# Designing a minibinder for a Sphingorhabdus helix-turn-helix protein

The target is a helix-turn-helix domain-containing protein from unclassified Sphingorhabdus.

Target sequence: MSFVQKEPLVGEMELIGARLNQARLTANLALHEIADRTKISLRFLAAIENDDFSALPGRVYIYGFTRAFARAVGLDEESVVAALQEKMQLAGIEQPVIRHPNG

Starting binder sequence: SEEEVREKLRKLGKKIWKKYKKKLRKELEKKRKEGKLSLAVVFTLFNKYFFDSLEEFLKEIKKEKIKVSKEILDEIMLALYYIRKKEIKREFLQ

In silico complex, binder last:
């Protein structure tokens, strides 16, 4: 009996929004309380919490708002942002610039 | 040219940031005098003023109809964040 499954392997454990959501719930904070503390709109916080980073206007908003969210829920901001940067590089959203010699 | 647009955007960003940096420094100085200056306070206030400045930056780009690709604009905004953050960190967090 051979059982080959194409089930997605959850090997990429850096679901940044889920990590933030867990920390928020552990701290017993409503999402609107995070919005009040950070002055970030509820819409952007909800998008981040759902790992929907394409809903934000650009990488600086993605990193900056995620950093603020992480701080508000007691996570290490640099750790969270570093994980997010790595994830975005792997997804092809952020790539190094390659230059040809002799243009 | 692309380099002329980048330079124009950097100058615009610097001009706008001067105003918000002044507000940021004033609040950080107040927190310092109250004995409440911490990593958390510095980064929270930095983010608040940086993103306020960035909203004004984007509005001015639209108002002046500066033509820039989404890729270049994203690159510049990200660079500004890290440059400004390093500056504030060094100034207040030694």
């Amino acid at each position: 009996m051979s059982f080959v499954q194409k089930e997605p392997l959850v090997g990429e454990m850096e679901l940044i929004g889920a990590r933030l959501n867990q920390a928020r719930l552990t701290a017993n904070l409503a999402l609107h309380e995070i919005a009040d503390r950070t002055k970030i709109s509820l819409r952007f916080l909800a998008a981040i919490e759902n790992d929907d980073f394409s809903a934000l206007p650009g990488r600086v908003y993605i990193y900056g708002f995620t950093r603020a969210f992480a701080r508000a829920v007691g996570l290490d901001e640099e750790s969270v942002v570093a994980a997010l940067q790595e994830k975005m590089q792997l997804a092809g959203i952020e790539q190094p610039v390659i230059r040809h010699p002799n243009g | 040219s692309e380099e002329e647009v980048r330079e124009k955007l950097r100058k615009l960003g610097k001009k706008i940031w001067k105003k918000y940096k002044k507000k940021l420094r004033k609040e950080l100085e107040k927190k310092r005098k109250e004995g409440k200056l911490s990593l958390a306070v510095v980064f929270t206030l930095f983010n608040k003023y940086f993103f306020d400045s960035l909203e004004e930056f984007l509005k001015e780009i639209k108002k002046e109809k500066i033509k820039v690709s989404k890729e270049i604009l994203d690159e510049i905004m990200l660079a500004l964040y890290y440059i400004r953050k390093k500056e504030i960190k060094r100034e207040f967090l030694q």

All structures and binding effects here are computed from models of the complex, not measured.

## The binding face of helices 2 and 3

What does L54F, on the binder's helix 2, do to the starting design? It is predicted to diminish binding sharply. Leu54 rests against the target's Tyr61, whereas the phenylalanine version cannot be placed reliably on the target. A larger, rigid ring may not fit the space that leucine fills.

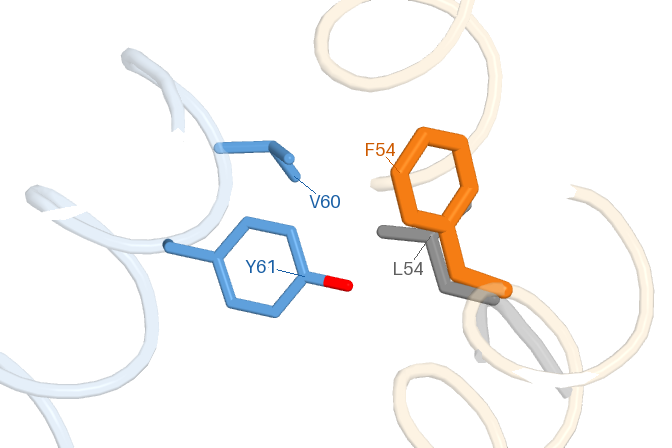
L54F laid onto the earlier pose near target Val60 and Tyr61, with the old side chain gray, the new one orange and target residues blue. In every panel, a dashed line is a polar contact in that particular model; the text follows the consensus of the predictions, so the two can differ.

How about F43Q, which swaps a ring for a polar amide earlier in helix 2? This is computed to be about neutral, so the start remains the running best. Phe43 only grazes the target's Arg71, and Gln43 finds no lasting partner. The binder shifts its position, but there seems to have been little contact to lose.

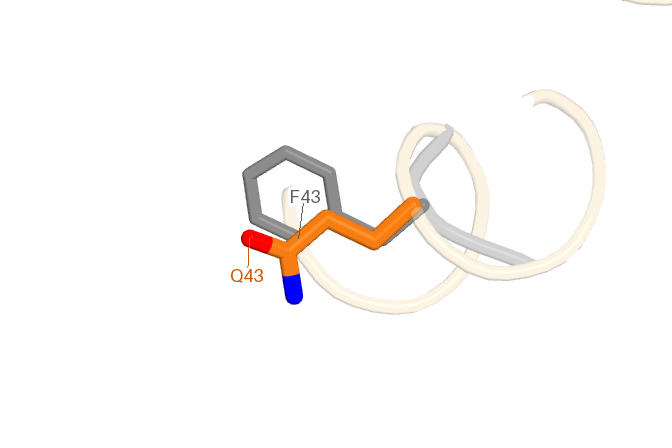
F43Q, with the old binder laid onto the new pose and no target residue close enough to draw.

What happens when L78N puts an amide on helix 3? The change is computed to be strongly unfavorable. Leu78 lies against the target's Val60, and with asparagine no dependable complex emerges. A shorter, polar side chain is probably a poor cover for valine's methyl groups.

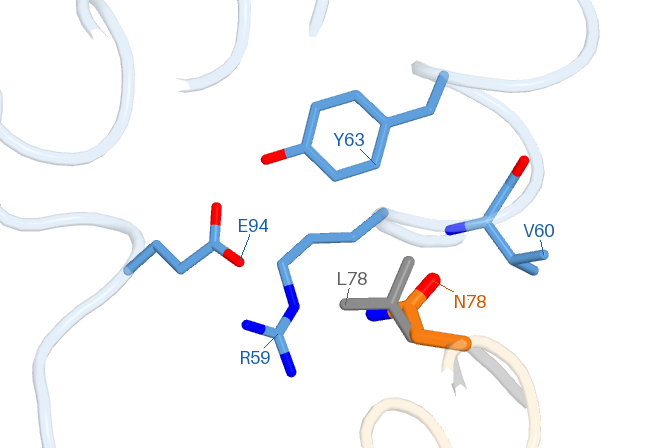
L78N laid onto the earlier pose, with target Arg59, Val60, Tyr63 and Glu94.

Next door, what comes of M77I, one hydrophobic residue for another? It is predicted to diminish binding greatly. Met77 also touches the target's Val60, while the isoleucine design has no well-defined binding mode. Shape may be the issue, since methionine is long and flexible and isoleucine branches close to the backbone.

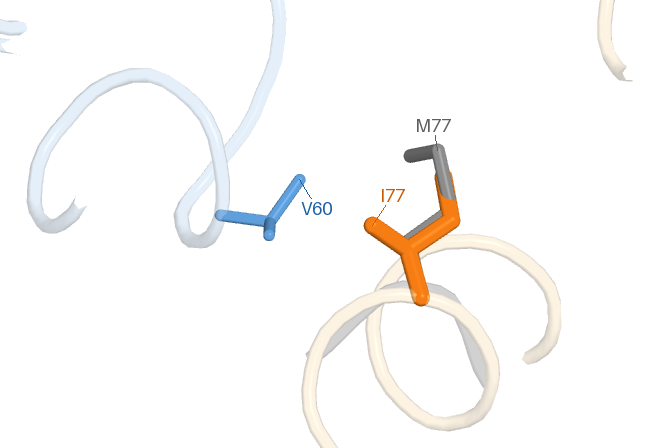
M77I beside target Val60.

## Around the target's Arg67, Arg71 and Lys39

What does a negative charge on helix 2 do, as in N47D? It is predicted to boost binding, and this design becomes the running best. Asn47 has no consistent contact with the target, but Asp47 forms a salt bridge with the target's Arg71. The two side chains are nearly the same size, which points to charge pairing as the source of the gain.

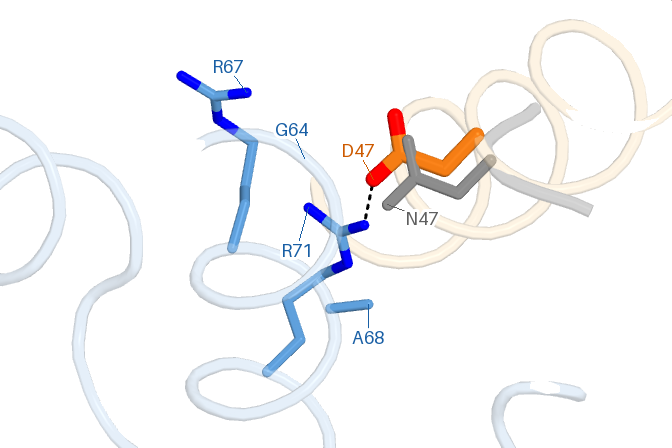
N47D with target Gly64, Arg67, Ala68 and Arg71.

With Asp47 in place, how does Y81H on helix 3 fare? It is computed to be highly unfavorable. Tyr81 leans on the target's Val60 and hydrogen-bonds to its Arg67, and with histidine the binder's placement becomes uncertain. The smaller ring probably cannot span a nonpolar partner and a polar one as tyrosine does.

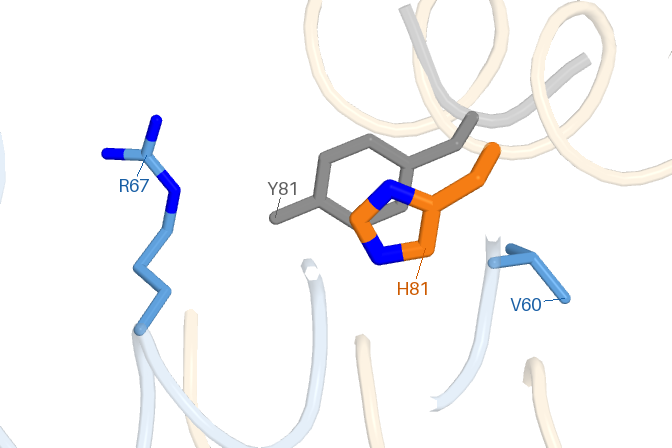
Y81H with target Val60 and Arg67.

What if K48I replaces a positive charge on helix 2 with a hydrophobic group? This is predicted to boost binding greatly, and the running best now carries N47D/K48I. Lys48 holds no stable contact, whereas Ile48 settles against the target's Lys39. Lysine has a hydrocarbon stem that isoleucine can cover, and removing a positive charge near this basic surface may help too.

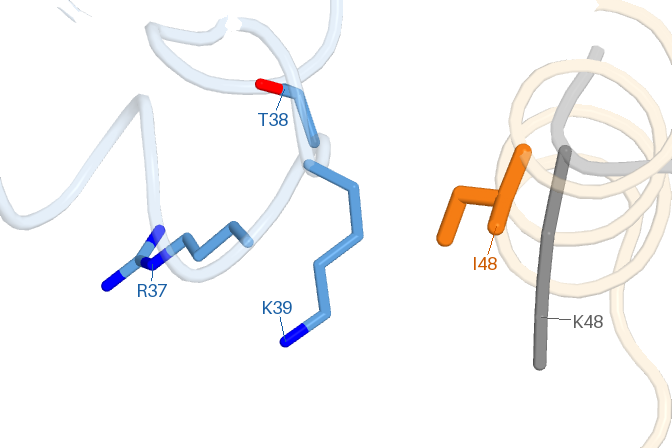
K48I with target Arg37, Thr38 and Lys39.

## The target's patch from Arg59 to Phe65

How does a larger ring, F51W, sit on helix 2? It is computed to be strongly unfavorable. Phe51 nestles among the target's Val60, Tyr61, Gly64 and Phe65. Trp51 loses Tyr61 while keeping the others, and the binder moves, which suggests that the indole fits only by displacing the helix.

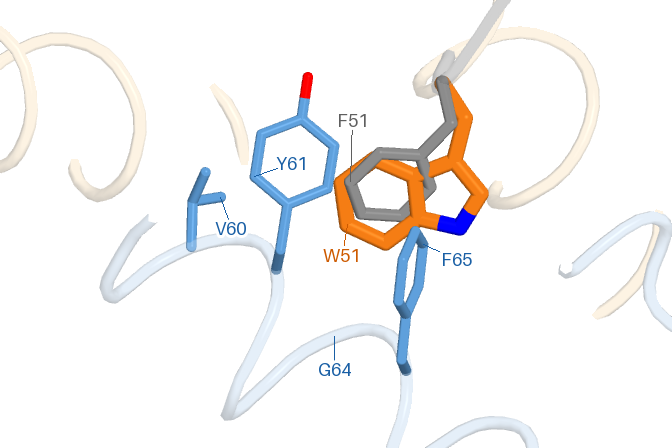
F51W among target Val60, Tyr61, Gly64 and Phe65.

Further along helix 2, what is the effect of L58T? Predicted binding is essentially unchanged, and the change is not kept. Leucine and threonine both just brush the target's Tyr61, as expected at the rim of an interface. The binder's Leu54 picks up a contact with target Val60, to no clear net benefit.

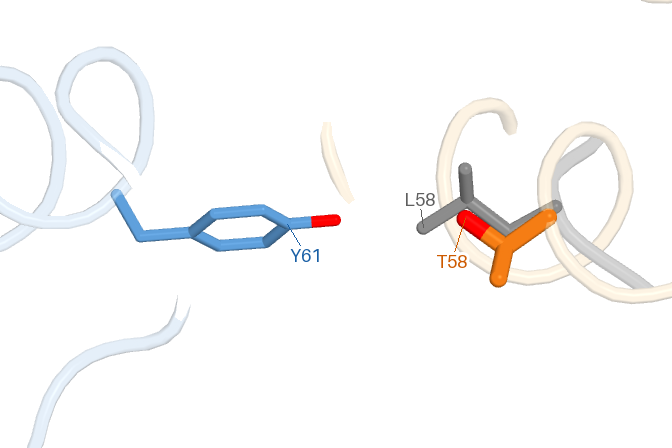
L58T beside target Tyr61.

What follows when D74I trades an acid on helix 3 for a hydrophobic residue? The swap is predicted to diminish binding severely. Asp74 lies against the target's Arg59, forms a salt bridge with it and hydrogen-bonds to its backbone. An isoleucine side chain can make neither polar bond, which may be why the model finds no convincing complex.

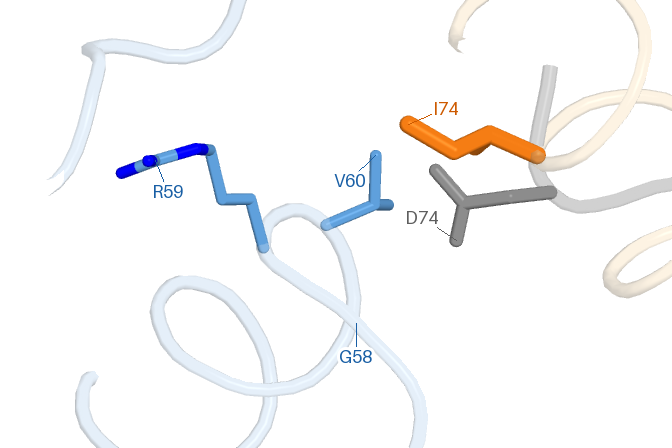
D74I with target Gly58, Arg59 and Val60.

Back on helix 2, what does F51L do? It is computed to be very unfavorable. Phe51 bridges the target's Val60, Tyr61, Gly64 and Phe65, but the leucine design has no trustworthy docking position. Leucine is hydrophobic too, so the missing ingredient is probably the ring's reach and flat face.

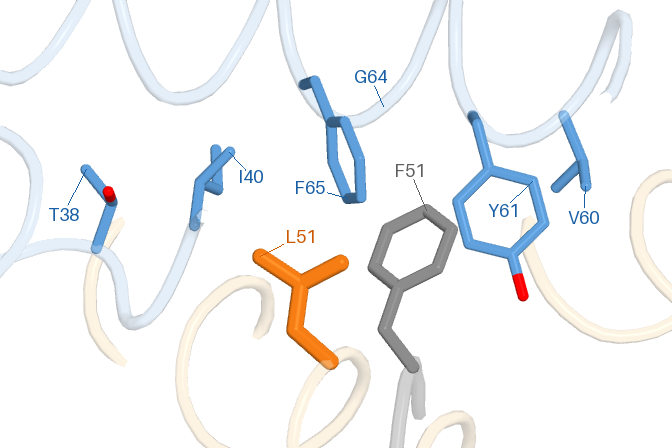
F51L with nearby target residues, including Val60, Tyr61, Gly64 and Phe65.

What about D74E, which keeps the charge and adds a methylene group? It is predicted to diminish binding steeply. Aspartate's hold on the side chain and backbone of target Arg59 gives way to an uncertain placement. Charge alone seems insufficient, perhaps because the backbone hydrogen bond needs the carboxylate at a particular distance.

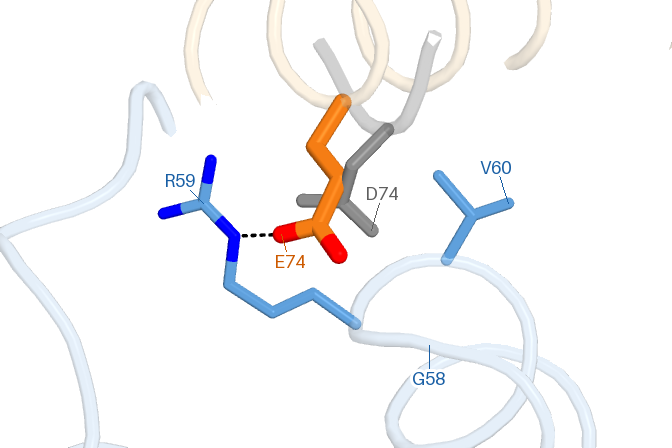
D74E with target Gly58, Arg59 and Val60.

## Helix 3 and the target's Glu77 and Glu78

Does the kind of positive side chain matter in K85R, on helix 3? The change is computed to be favorable and joins N47D/K48I in the running best. Lys85 forms a salt bridge with the target's Glu77 while sitting near the like charges of its Arg67 and Arg71. Arg85 keeps those neighbors, adds a bridge to target Glu78 and rests against Arg67.

Arginine's broad guanidinium group can be shared between acids, which plausibly offsets the repulsion. Contacts gained elsewhere may also contribute, as binder Leu54 meets target Val60 and binder Tyr81 presses against target Arg67.

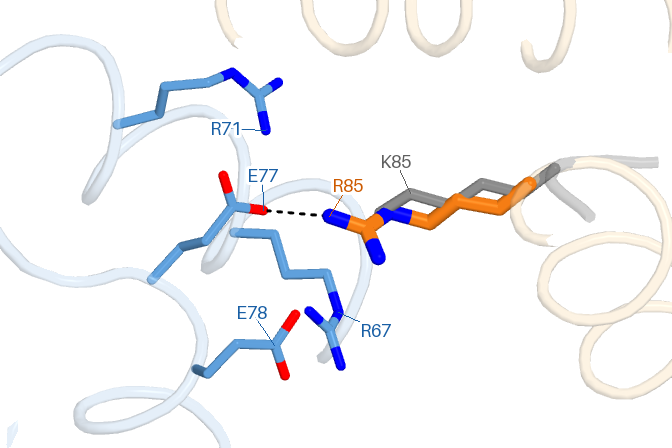
K85R with target Arg67, Arg71, Glu77 and Glu78.

## The hydrophobic center and its flanking arginines

How does F51L behave now that Arg85 is present? It is again predicted to diminish binding sharply. This time the model shows what is lost: Leu51 still reaches the target's Tyr61 and Phe65 but lets go of Val60 and Gly64. That supports the idea that leucine covers too little of the patch.

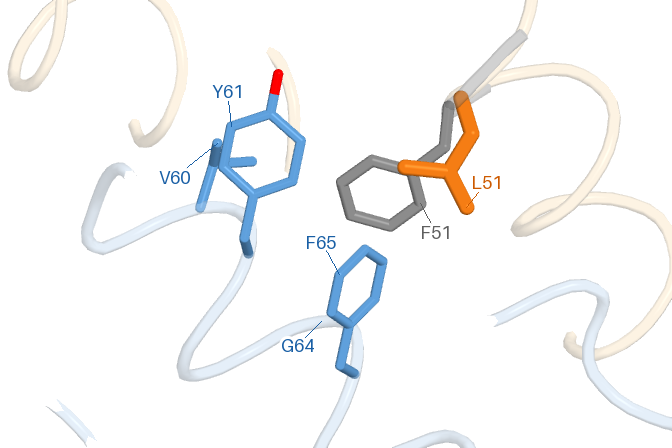
F51L with target Val60, Tyr61, Gly64 and Phe65.

And a polar side chain at the same position, F51Q? It is computed to be strongly unfavorable. Where Phe51 fits against the target's Val60, Tyr61, Gly64 and Phe65, glutamine leaves the complex poorly defined. Burying an amide on this surface is likely costly, and together with tryptophan and leucine it suggests that both shape and nonpolar character matter.

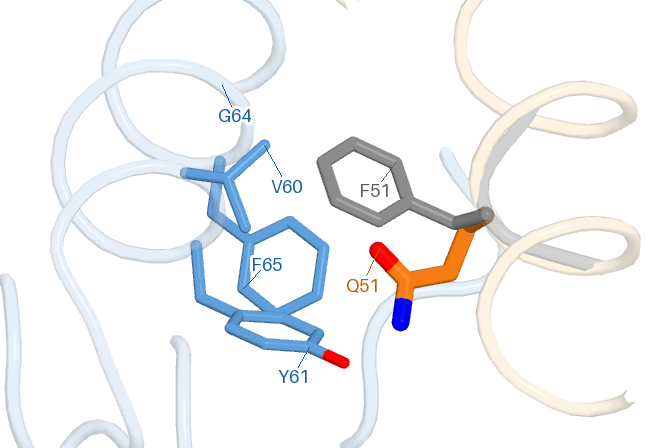
F51Q laid onto the earlier pose, with target Val60, Tyr61, Gly64 and Phe65.

What does T44D, another acid on helix 2, bring? It is computed to be roughly neutral and is not carried forward. Thr44 hydrogen-bonds to the target's Arg71, while Asp44 forms salt bridges with target Arg37 and Arg71. The contacts alone do not explain why these bridges bring no gain.

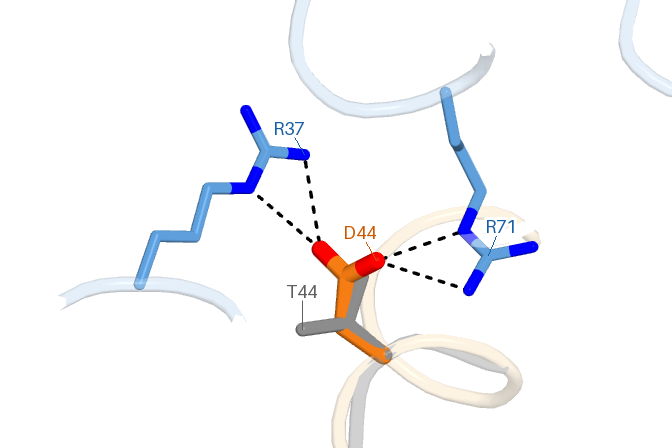
T44D with target Arg37 and Arg71.

On helix 3, how does D74L turn out? It is predicted to diminish binding greatly. Leucine branches much as aspartate does, but it lacks the carboxylate that holds the target's Arg59, and no reliable complex results. Taken with isoleucine and glutamate, this suggests that the site needs both aspartate's chemistry and its short reach.

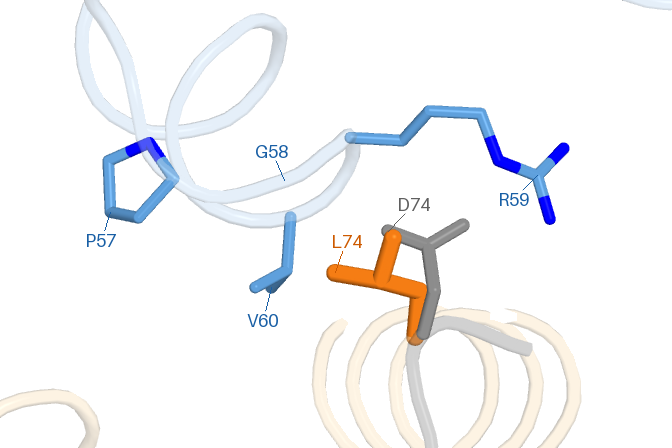
D74L laid onto the earlier pose, with target Pro57, Gly58, Arg59 and Val60.

What happens when T44H puts an imidazole ring on helix 2? Predicted binding stays about level, and the running best keeps threonine. The hydrogen bond to target Arg71 gives way to glancing contacts with Arg37 and Arg71, and the binder's Ala40 loses touch with Arg71. As with aspartate, the details at this position seem to matter little.

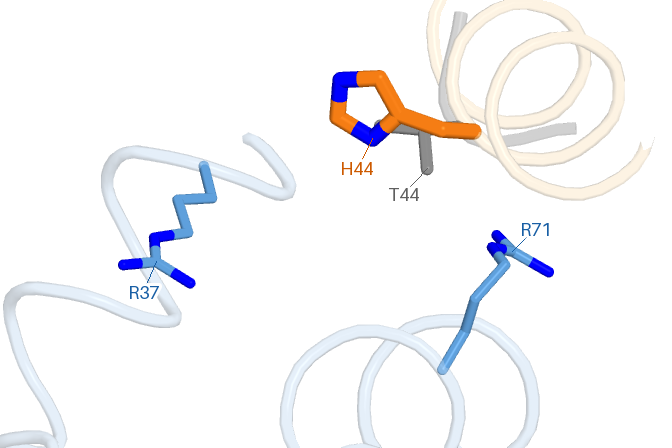
T44H with target Arg37 and Arg71.

## What the target wants from a binder

The best design overall carries N47D/K48I/K85R and is predicted to bind far better than the start, with a confidently modelled interface.

Its sequence: SEEEVREKLRKLGKKIWKKYKKKLRKELEKKRKEGKLSLAVVFTLFDIYFFDSLEEFLKEIKKEKIKVSKEILDEIMLALYYIRRKEIKREFLQ

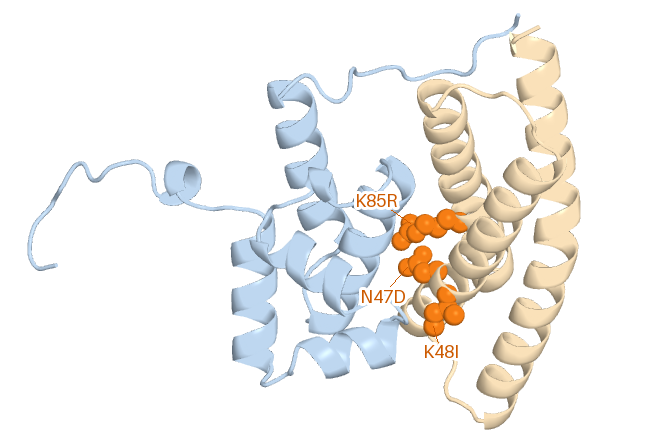
The whole final complex, with the target pale blue, the binder pale orange and the side chains of N47D/K48I/K85R as orange spheres.

The predictions favor a closely fitted hydrophobic center over the target's Val60, Tyr61, Gly64 and Phe65. On the binder, that means phenylalanine at 51, leucine at 54 and 78, methionine at 77 and tyrosine at 81. Binder Phe50 also touches Val60, though no design tests it. Beside this center, the models prefer aspartate at binder position 74, where it engages both the charge and the backbone of target Arg59.

The predicted gains lie around that center: an aspartate at binder position 47 for target Arg71, a hydrophobic isoleucine at 48 against target Lys39, and an arginine at 85 for target Glu77 and Glu78. Binder positions 43, 44 and 58 tolerate the changes tried, and an added salt bridge at 44 brings no clear computed benefit.

The predictions argue against resizing or reshaping the central side chains, making them more polar, or replacing Asp74 with a longer acid or a hydrophobic residue. At these positions, even conservative-looking swaps are computed to carry a large cost.